The target is a globin-like protein from Baetidae, possibly one domain of a longer chain.

Target sequence: MSGIVNTILGLFGLRQNAGLDVEDPATGLTPRQKGLVRSTWALVMPNIRTVSVDVLITFFETFPQYYPLFTSFAGLEVTDLRSNKKFTAHATTVFHALASLVDALDDTEVLVELCEKVGKAHISRKVPPGAFDDLKVTALKVLSTKLGNKLSPAAAEAWDKTLTAAFSLIKKELPAEDQE

Starting minibinder: MSDRERRIRAVVERRLREAIDFIRDLADDDDPELEELAADLERLLNNGDFVDYFFFFGFFGDFDLLRRARR

The predicted pose of the binder on its target:
């Protein structure tokens, strides 16, 4: 009897812990990591205007070569963007698109297709695939600054894995950089 | 429509409506360009074409691409 009871308790304990530690095959994320991403994202959403603007401005300041891709802002200096309503609308729309990917973290079929659609929508933009890597680095830096200690090391790792997986799926749809 | 397609549309519709509401609040009845952008996005939402076109604005998208895509 004790051996059977211990076996059942072990399976029950393993099942609960393994459920939090079983990686999604498309993303490598565990349910625990998906939860960390969603809980920290919930801290971002009330401040989406400020966070999204800071990410894109930091991105353009760090990687000025990408600013010309945004022809709607031709003739504006990066330092003027914070007061520009069209830019603010664009930045927050970027974060609403990201929010749709976060919403789909528990639905792998949906997440993969959303990322494919993002990639296909960017083919005509001639975005170098490295731009997504540079955007990821920038977003993680700004999130770390904005959230401070509310972005634990485990949450930062979960975000890194999330953006790596999503942007890898997006980049698969883009032409190779050397064929231009 | 498949169940997966329905789930995709639901996720995108929710976030697109939030973006439209934000753009209208930002325009504050005082920015005709932003009001027209919000109206264009609302038309996409109502016509059911929004999933593929929403991501023309995401990440490295551009609002001018919406106008070209509708031509």
């Amino acid at each position: 009897m004790s051996g059977i009871v211990n076996t059942i308790l072990g399976l029950f304990g393993l099942r609960q812990n393994a459920g939090l530690d079983v990686e999604d095959p498309a993303t490598g994320l565990t349910p625990r990591q998906k939860g960390l991403v969603r809980s920290t994202w919930a801290l971002v959403m009330p401040n989406i205007r400020t966070v999204s603007v800071d990410v894109l401005i930091t991105f353009f300041e760090t990687f000025p070569q990408y600013y010309p891709l945004f022809t709607s802002f031709a003739g504006l200096e990066v330092t003027d963007l914070r007061s520009n309503k069209k830019f603010t609308a664009h930045a927050t729309t970027v974060f609403h698109a990201l929010a749709s990917l976060v919403d789909a973290l528990d639905d792998t079929e949906v997440l993969v297709e959303l990322c494919e659609k993002v990639g296909k929508a960017h083919i005509s933009r001639k975005v170098p695939p490295g731009a997504f890597d540079d955007l990821k680095v920038t977003a993680l830096k700004v999130l770390s600054t904005k959230l401070g200690n509310k972005l634990s090391p485990a949450a930062a790792e979960a975000w890194d894995k999330t953006l790596t997986a999503a942007f890898s799926l997006i980049k698969k749809e883009l032409p190779a950089e050397d064929q231009e | 429509m498949s169940d997966r397609e329905r789930r995709i549309r639901a996720v995108v519709e929710r976030r697109l409506r939030e973006a439209i509401d934000f753009i209208r609040d930002l325009a504050d009845d005082d920015d005709p360009e932003l009001e027209e952008l919000a109206a264009d996005l609302e038309r996409l939402l109502n016509n059911g074409d929004f999933v593929d076109y929403f991501f023309f604005f995401g990440f490295f998208g551009d609002f001018d691409l919406l106008r070209r895509a509708r031509r």

All structures and binding effects here are model predictions, and experiments might show something different.

The first trial makes the mutations Ala19Tyr/Phe63Tyr in the binder. Ala19 rests against the target's His96, and Phe63 against its Lys86, Ala89 and His90. Predicted affinity is similar to that of the parent, the best design so far, so the parent stays. Tyr19 reaches the target's Thr92 and Thr93 and hydrogen-bonds to the Ala89 backbone, while Tyr63 loses its packing. Gain and loss may cancel.

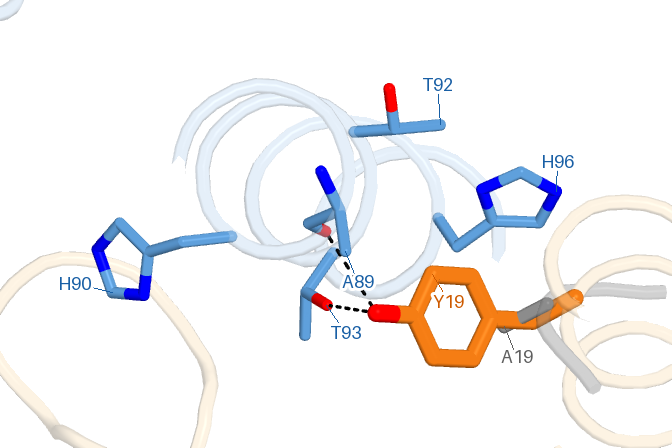
Ala19Tyr near the target's Ala89, Thr92, Thr93 and His96, with the old side chain gray, the new one orange and target residues blue. Only one of the repeated predictions is pictured each time, with dashes for its possible hydrogen bonds; the text follows the consensus of the predictions, so the two can differ.

Next comes Val11His/Phe59Tyr/Phe60Met. Val11 touches the target's Ser100, Phe59 sits in a hydrophobic pocket including Leu98, Val118 and Phe132, and Phe60 packs beside it against Phe70 and Val127. Interaction with the target is predicted to be disfavored. His11 shifts toward the target's Asp103, Tyr59 loses Leu98, and Met60 packs only on His122 and Arg125. The greasy pocket may dislike a hydroxyl, though any of the three could be responsible.

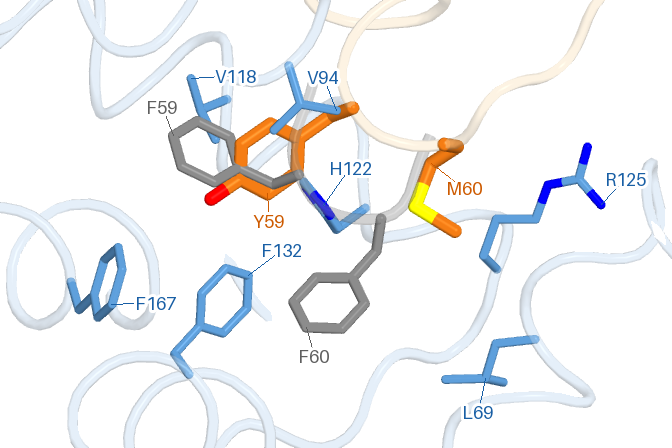
Phe59Tyr and Phe60Met with the target's Val94, Val118, His122, Arg125 and Phe132.

Glu33Gln/Phe55Gln replaces a salt bridge partner of the target's Lys86 and a ring lying on its Ala97, Leu114, Lys117 and Val118. Predicted affinity moves downward. Both glutamines barely reach the target. Losing a charge pair and putting a polar amide at a hydrophobic patch are both plausible costs.

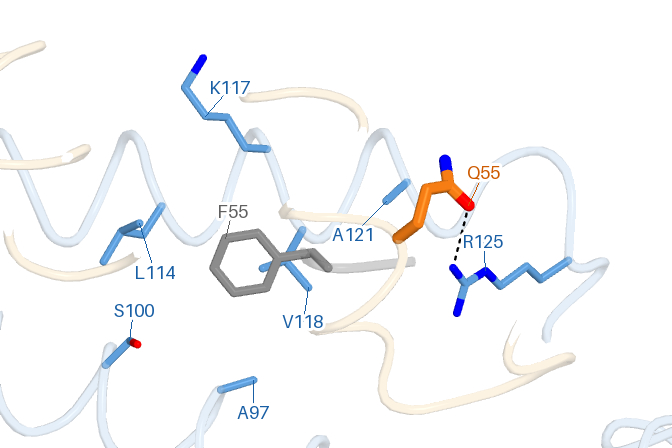
Phe55Gln with the target's Ala97, Leu114, Lys117 and Val118.

In Ile23Asp/Phe54Val/Phe60Tyr, Ile23 starts on the target's Ala89, Phe54 on His96 and Ala97, and Phe60 among Phe70, Val127 and Phe132. This form is predicted to grip far less tightly. Asp23 puts a charge against nonpolar Ala89, Val54 hardly makes contact, and Tyr60 keeps only part of the old packing. The binder's Phe59 also loses the target's Leu98 and Phe132, suggesting that the disruption spreads.

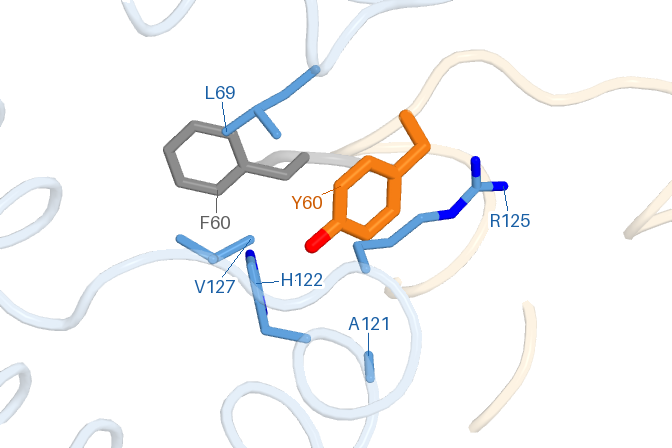
Phe60Tyr near the target's His122, Arg125 and Val127, with the old binder overlaid on the new pose.

Ala19Ile/Phe63Trp returns to the binder positions facing the target's His96 and its Lys86, Ala89 and His90. Predicted affinity is about level with the parent's. Ile19 adds contact with the target's Thr93, while Trp63 holds Lys86 and Ala89 but not His90. Both sites seem to have room to spare.

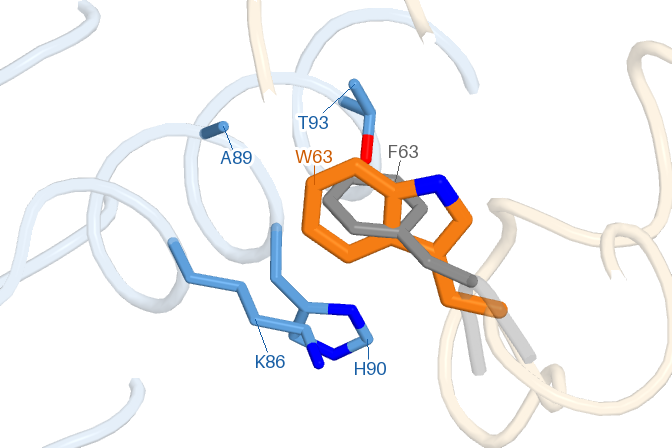
Phe63Trp with the target's Lys86, Ala89, His90 and Thr93.

Glu18Lys/Ala19Leu/Phe63Leu varies the same pair, plus Glu18, which only grazes the target's Met45 and His96. The interaction is expected to be essentially unaffected. Lys18 stays peripheral, Leu19 spreads over the target's Thr92, Thr93 and His96, and Leu63 covers Ala89 and His90. Binder positions 19 and 63 appear to accept varied, largely nonpolar side chains.

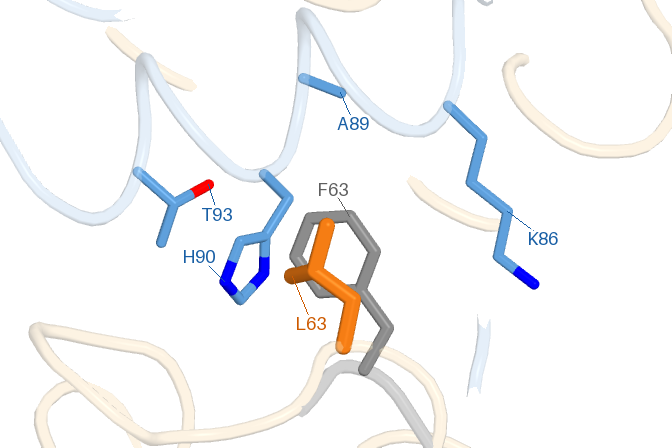
Phe63Leu with the target's Lys86, Ala89, His90 and Thr93.

Leu26Arg/Asp64Tyr changes a leucine nestled against the target's Lys85, Thr88 and Ala89, and an aspartate that bonds with its Ser72 and Lys86. Computed affinity drops steeply. Arg26 gives up the packing and lands near the target's Arg49, while Tyr64 trades its polar bonds for simple contact. Adding positive charge and removing negative charge probably both sit badly with this basic patch.

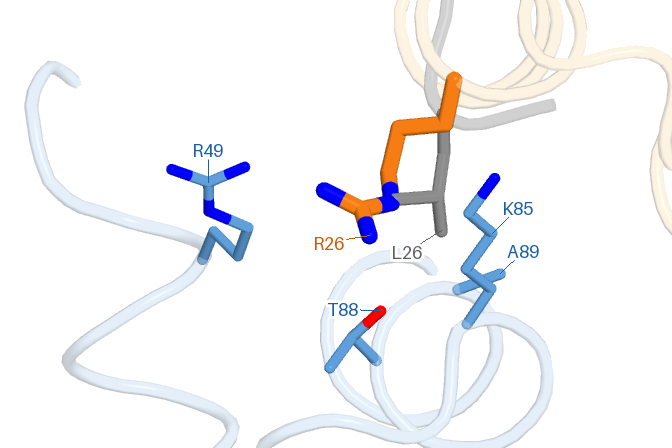
Leu26Arg with the target's Arg49, Lys85, Thr88 and Ala89.

Val11Ile/Leu37Ile is a conservative pair: Val11 touches the target's Ser100, and Leu37 has no steady contact. This form is predicted to grip more tightly, and it becomes the parent. Ile11 extends to the target's Asp103 and Ala104, and Ile37 meets Lys86. Each may fill a small gap without altering charge, but their contributions cannot be separated.

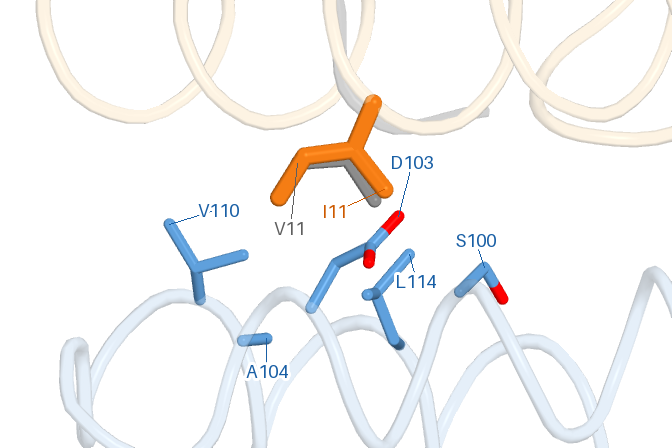
Val11Ile with the target's Ser100, Asp103, Ala104 and Val110.

In Arg9Gln/Leu16Ser/Phe60Thr, only Phe60 has steady target contacts, including Phe70, Val127 and Phe132. Predicted affinity is lower than the parent's. Gln9 and Ser16 stay off the interface, and Thr60 hydrogen-bonds to the target's Arg125. The ring's packing may go uncompensated in this setting, or serine may weaken the binder's first helix.

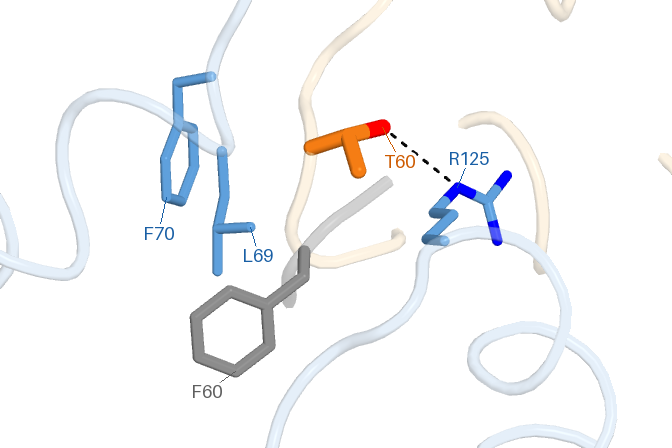
Phe60Thr near the target's Leu69, Phe70 and Arg125, with the old binder overlaid on the new pose.

Leu41Tyr/Gly58Ala/Ala69Tyr alters two residues without steady target contact, along with Gly58, whose backbone hydrogen-bonds to the target's His122. The modelled interaction is about unchanged, so the parent stays. Ala58 preserves that bond, Tyr41 reaches the target's Thr93, and Tyr69 finds no partner. Small packing losses at the binder's Ile23 and Phe59 may offset the gain.

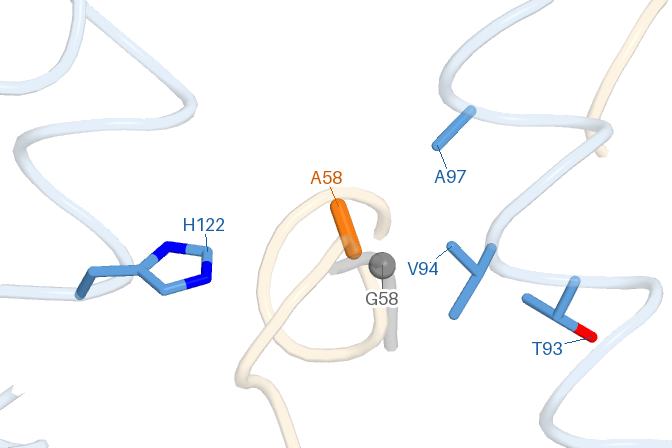
Gly58Ala with the target's Thr93, Val94, Ala97 and His122.

Leu41Tyr/Gly58Ala/Phe60Thr recombines mutations already seen. In the parent, Leu41 is off the interface, Gly58 bonds to the target's His122, and Phe60 packs around Phe70 and Val127. Predicted affinity moves upward, and all three mutations are carried forward. Tyr41 and Ala58 both pack on the target's Thr93, while the backbones of Ala58 and Thr60 now bond to its His90 and Ser72, respectively. The binder's Phe59 leaves the target's Phe132 and gains Val94 and Ala121. Since these mutations brought no gain in their earlier combinations, they may work together to reseat this stretch of helix.

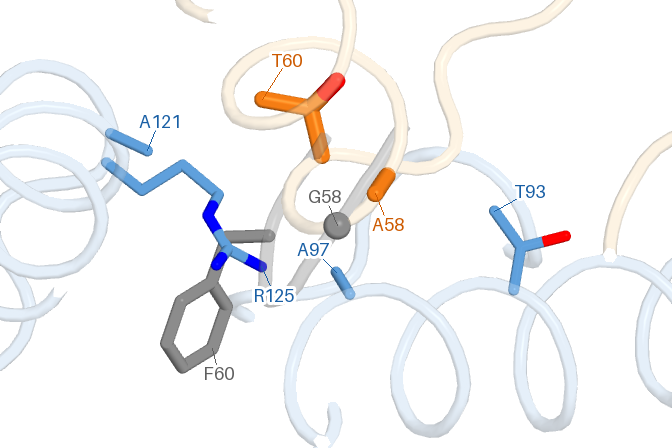
Phe60Thr and Gly58Ala near the target's Thr93, Ala97, Ala121 and Arg125, with the old binder overlaid on the new pose.

With Glu13Arg/Phe56Lys/Arg67Lys, the only old contact is Phe56 brushing the target's Ala121 and Ser124. This form is expected to hold the target less tightly. Lys56 packs on Ala121, and the other two remain off the interface. The binder's neighboring Phe55 and Phe59 lose some packing, but the contacts offer no clear explanation.

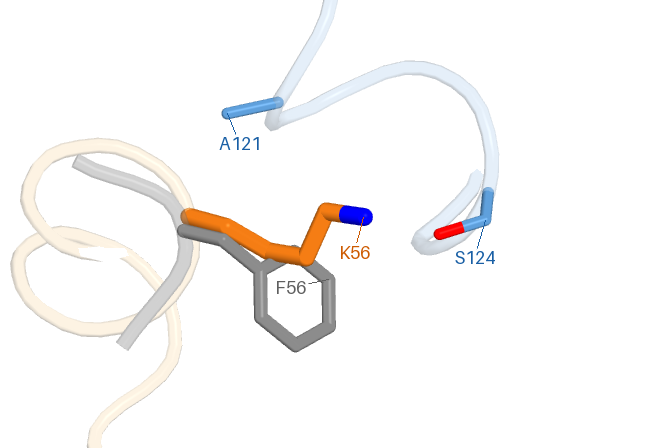
Phe56Lys with the target's Ala121 and Ser124.

Ile8Glu/Leu16Ser/Arg67Lys replaces an isoleucine lying on the target's Val110 and Glu113, plus two residues with no steady contact. Predicted affinity is below the parent's. Glu8 forms a salt bridge with the target's Lys117 but sits close to Glu113, which loses its bridge to the binder's Arg4. Repulsion may outweigh the new pairing, although the other two mutations have each appeared in a weaker design already.

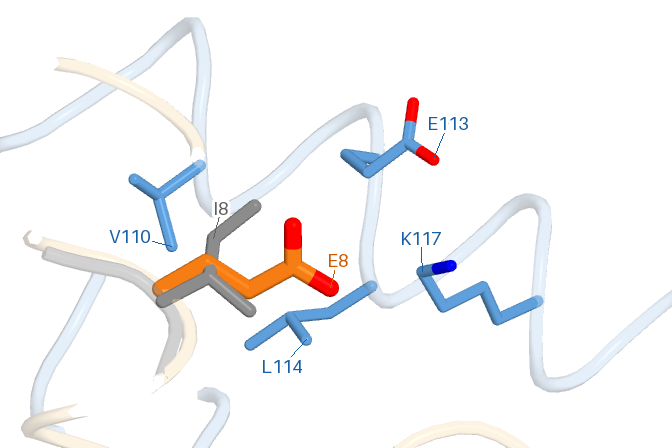
Ile8Glu with the target's Val110, Glu113, Leu114 and Lys117.

In Ile11Tyr/Phe56Tyr/Phe59Asn, Ile11 starts on the target's Ser100 and Asp103, Phe56 skims Ala121, and Phe59 fills the pocket around Val94, Leu98 and Val118. The interaction is predicted to be disfavored. Tyr11 gains a hydrogen bond to the target's Asp107 and Tyr56 settles on Ala121, but Asn59 retains only His122. Vacating the hydrophobic pocket is the likeliest cost.

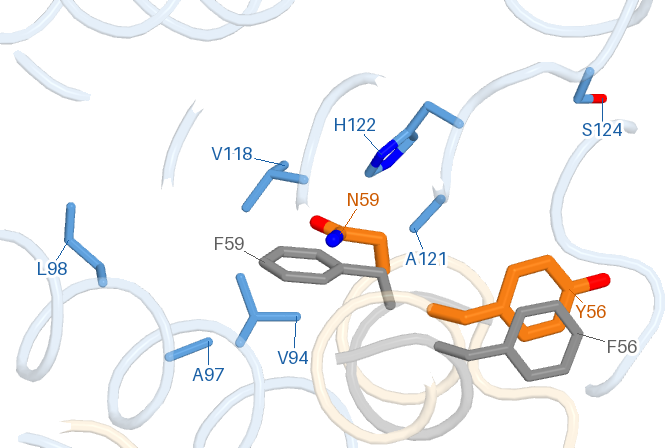
Phe59Asn and Phe56Tyr with the target's Val94, Leu98, Val118, Ala121 and His122.

Glu18Ser/Val51Trp/Ala58His changes Glu18 at the edge of the target's His96, Val51 on its Lys117, and Ala58, which packs on Thr93 and bonds to His90. Computed affinity falls sharply. Ser18 hydrogen-bonds to His96 and Trp51 stays on Lys117, while His58 keeps the backbone bond but loses Thr93. The binder's Leu34, Ile37 and Phe54 also lose packing, so the added bulk may be displacing its helices.

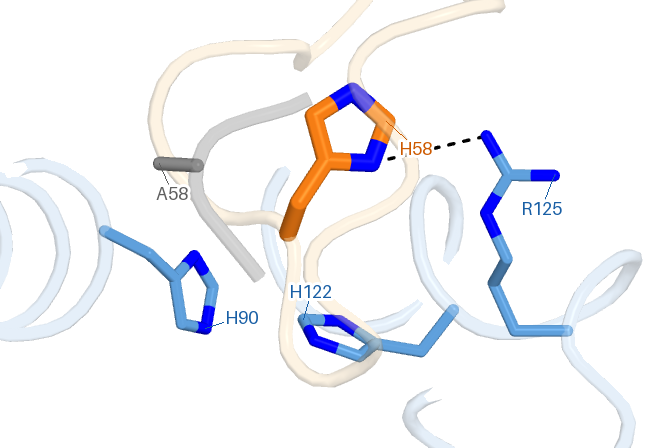
Ala58His near the target's His90, His122 and Arg125, with the old binder overlaid on the new pose.

The best design carries Val11Ile/Leu37Ile/Leu41Tyr/Gly58Ala/Phe60Thr. It is predicted to bind better than the starting design, with a confidently modelled interface.

Final sequence: MSDRERRIRAIVERRLREAIDFIRDLADDDDPELEEIAADYERLLNNGDFVDYFFFFAFTGDFDLLRRARR

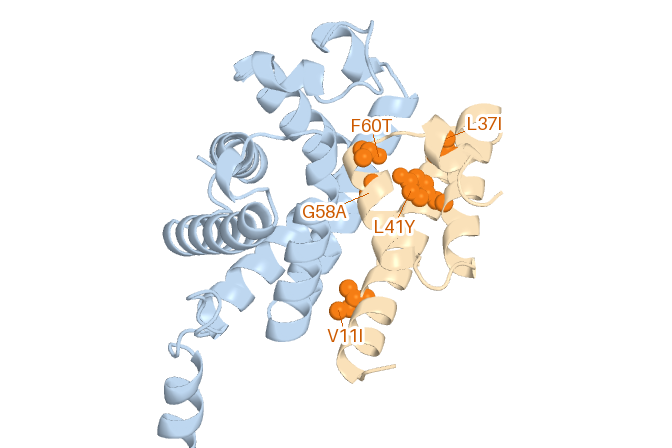
The final complex, with the target pale blue, the binder pale orange and the side chains that differ from the start as orange spheres.

For this target, the predictions favor a hydrophobic center, with the binder's Phe54, Phe55 and Phe59 covering the target's Val94, Ala97, Leu98, Leu114 and Val118. Binder position 58 appears to need a small residue, and threonine at 60 is favored when joined by Ala58 and Tyr41. Aliphatic side chains suit binder positions 8, 11, 23, 26 and 37, while 19 and 63 are tolerant.

Around that center, the predictions favor complementary charges: the binder's Arg4, Arg7, Arg14 and Arg15 face the target's acidic Asp103, Asp107, Glu109 and Glu113, and its Glu33 and Asp52 meet the target's Lys86 and Lys117. Although every mutation was tried in combination, the models argue against polar replacements for the central phenylalanines, extra bulk at binder positions 51 and 58 together, and like charges beside the target's Arg49 or Glu113.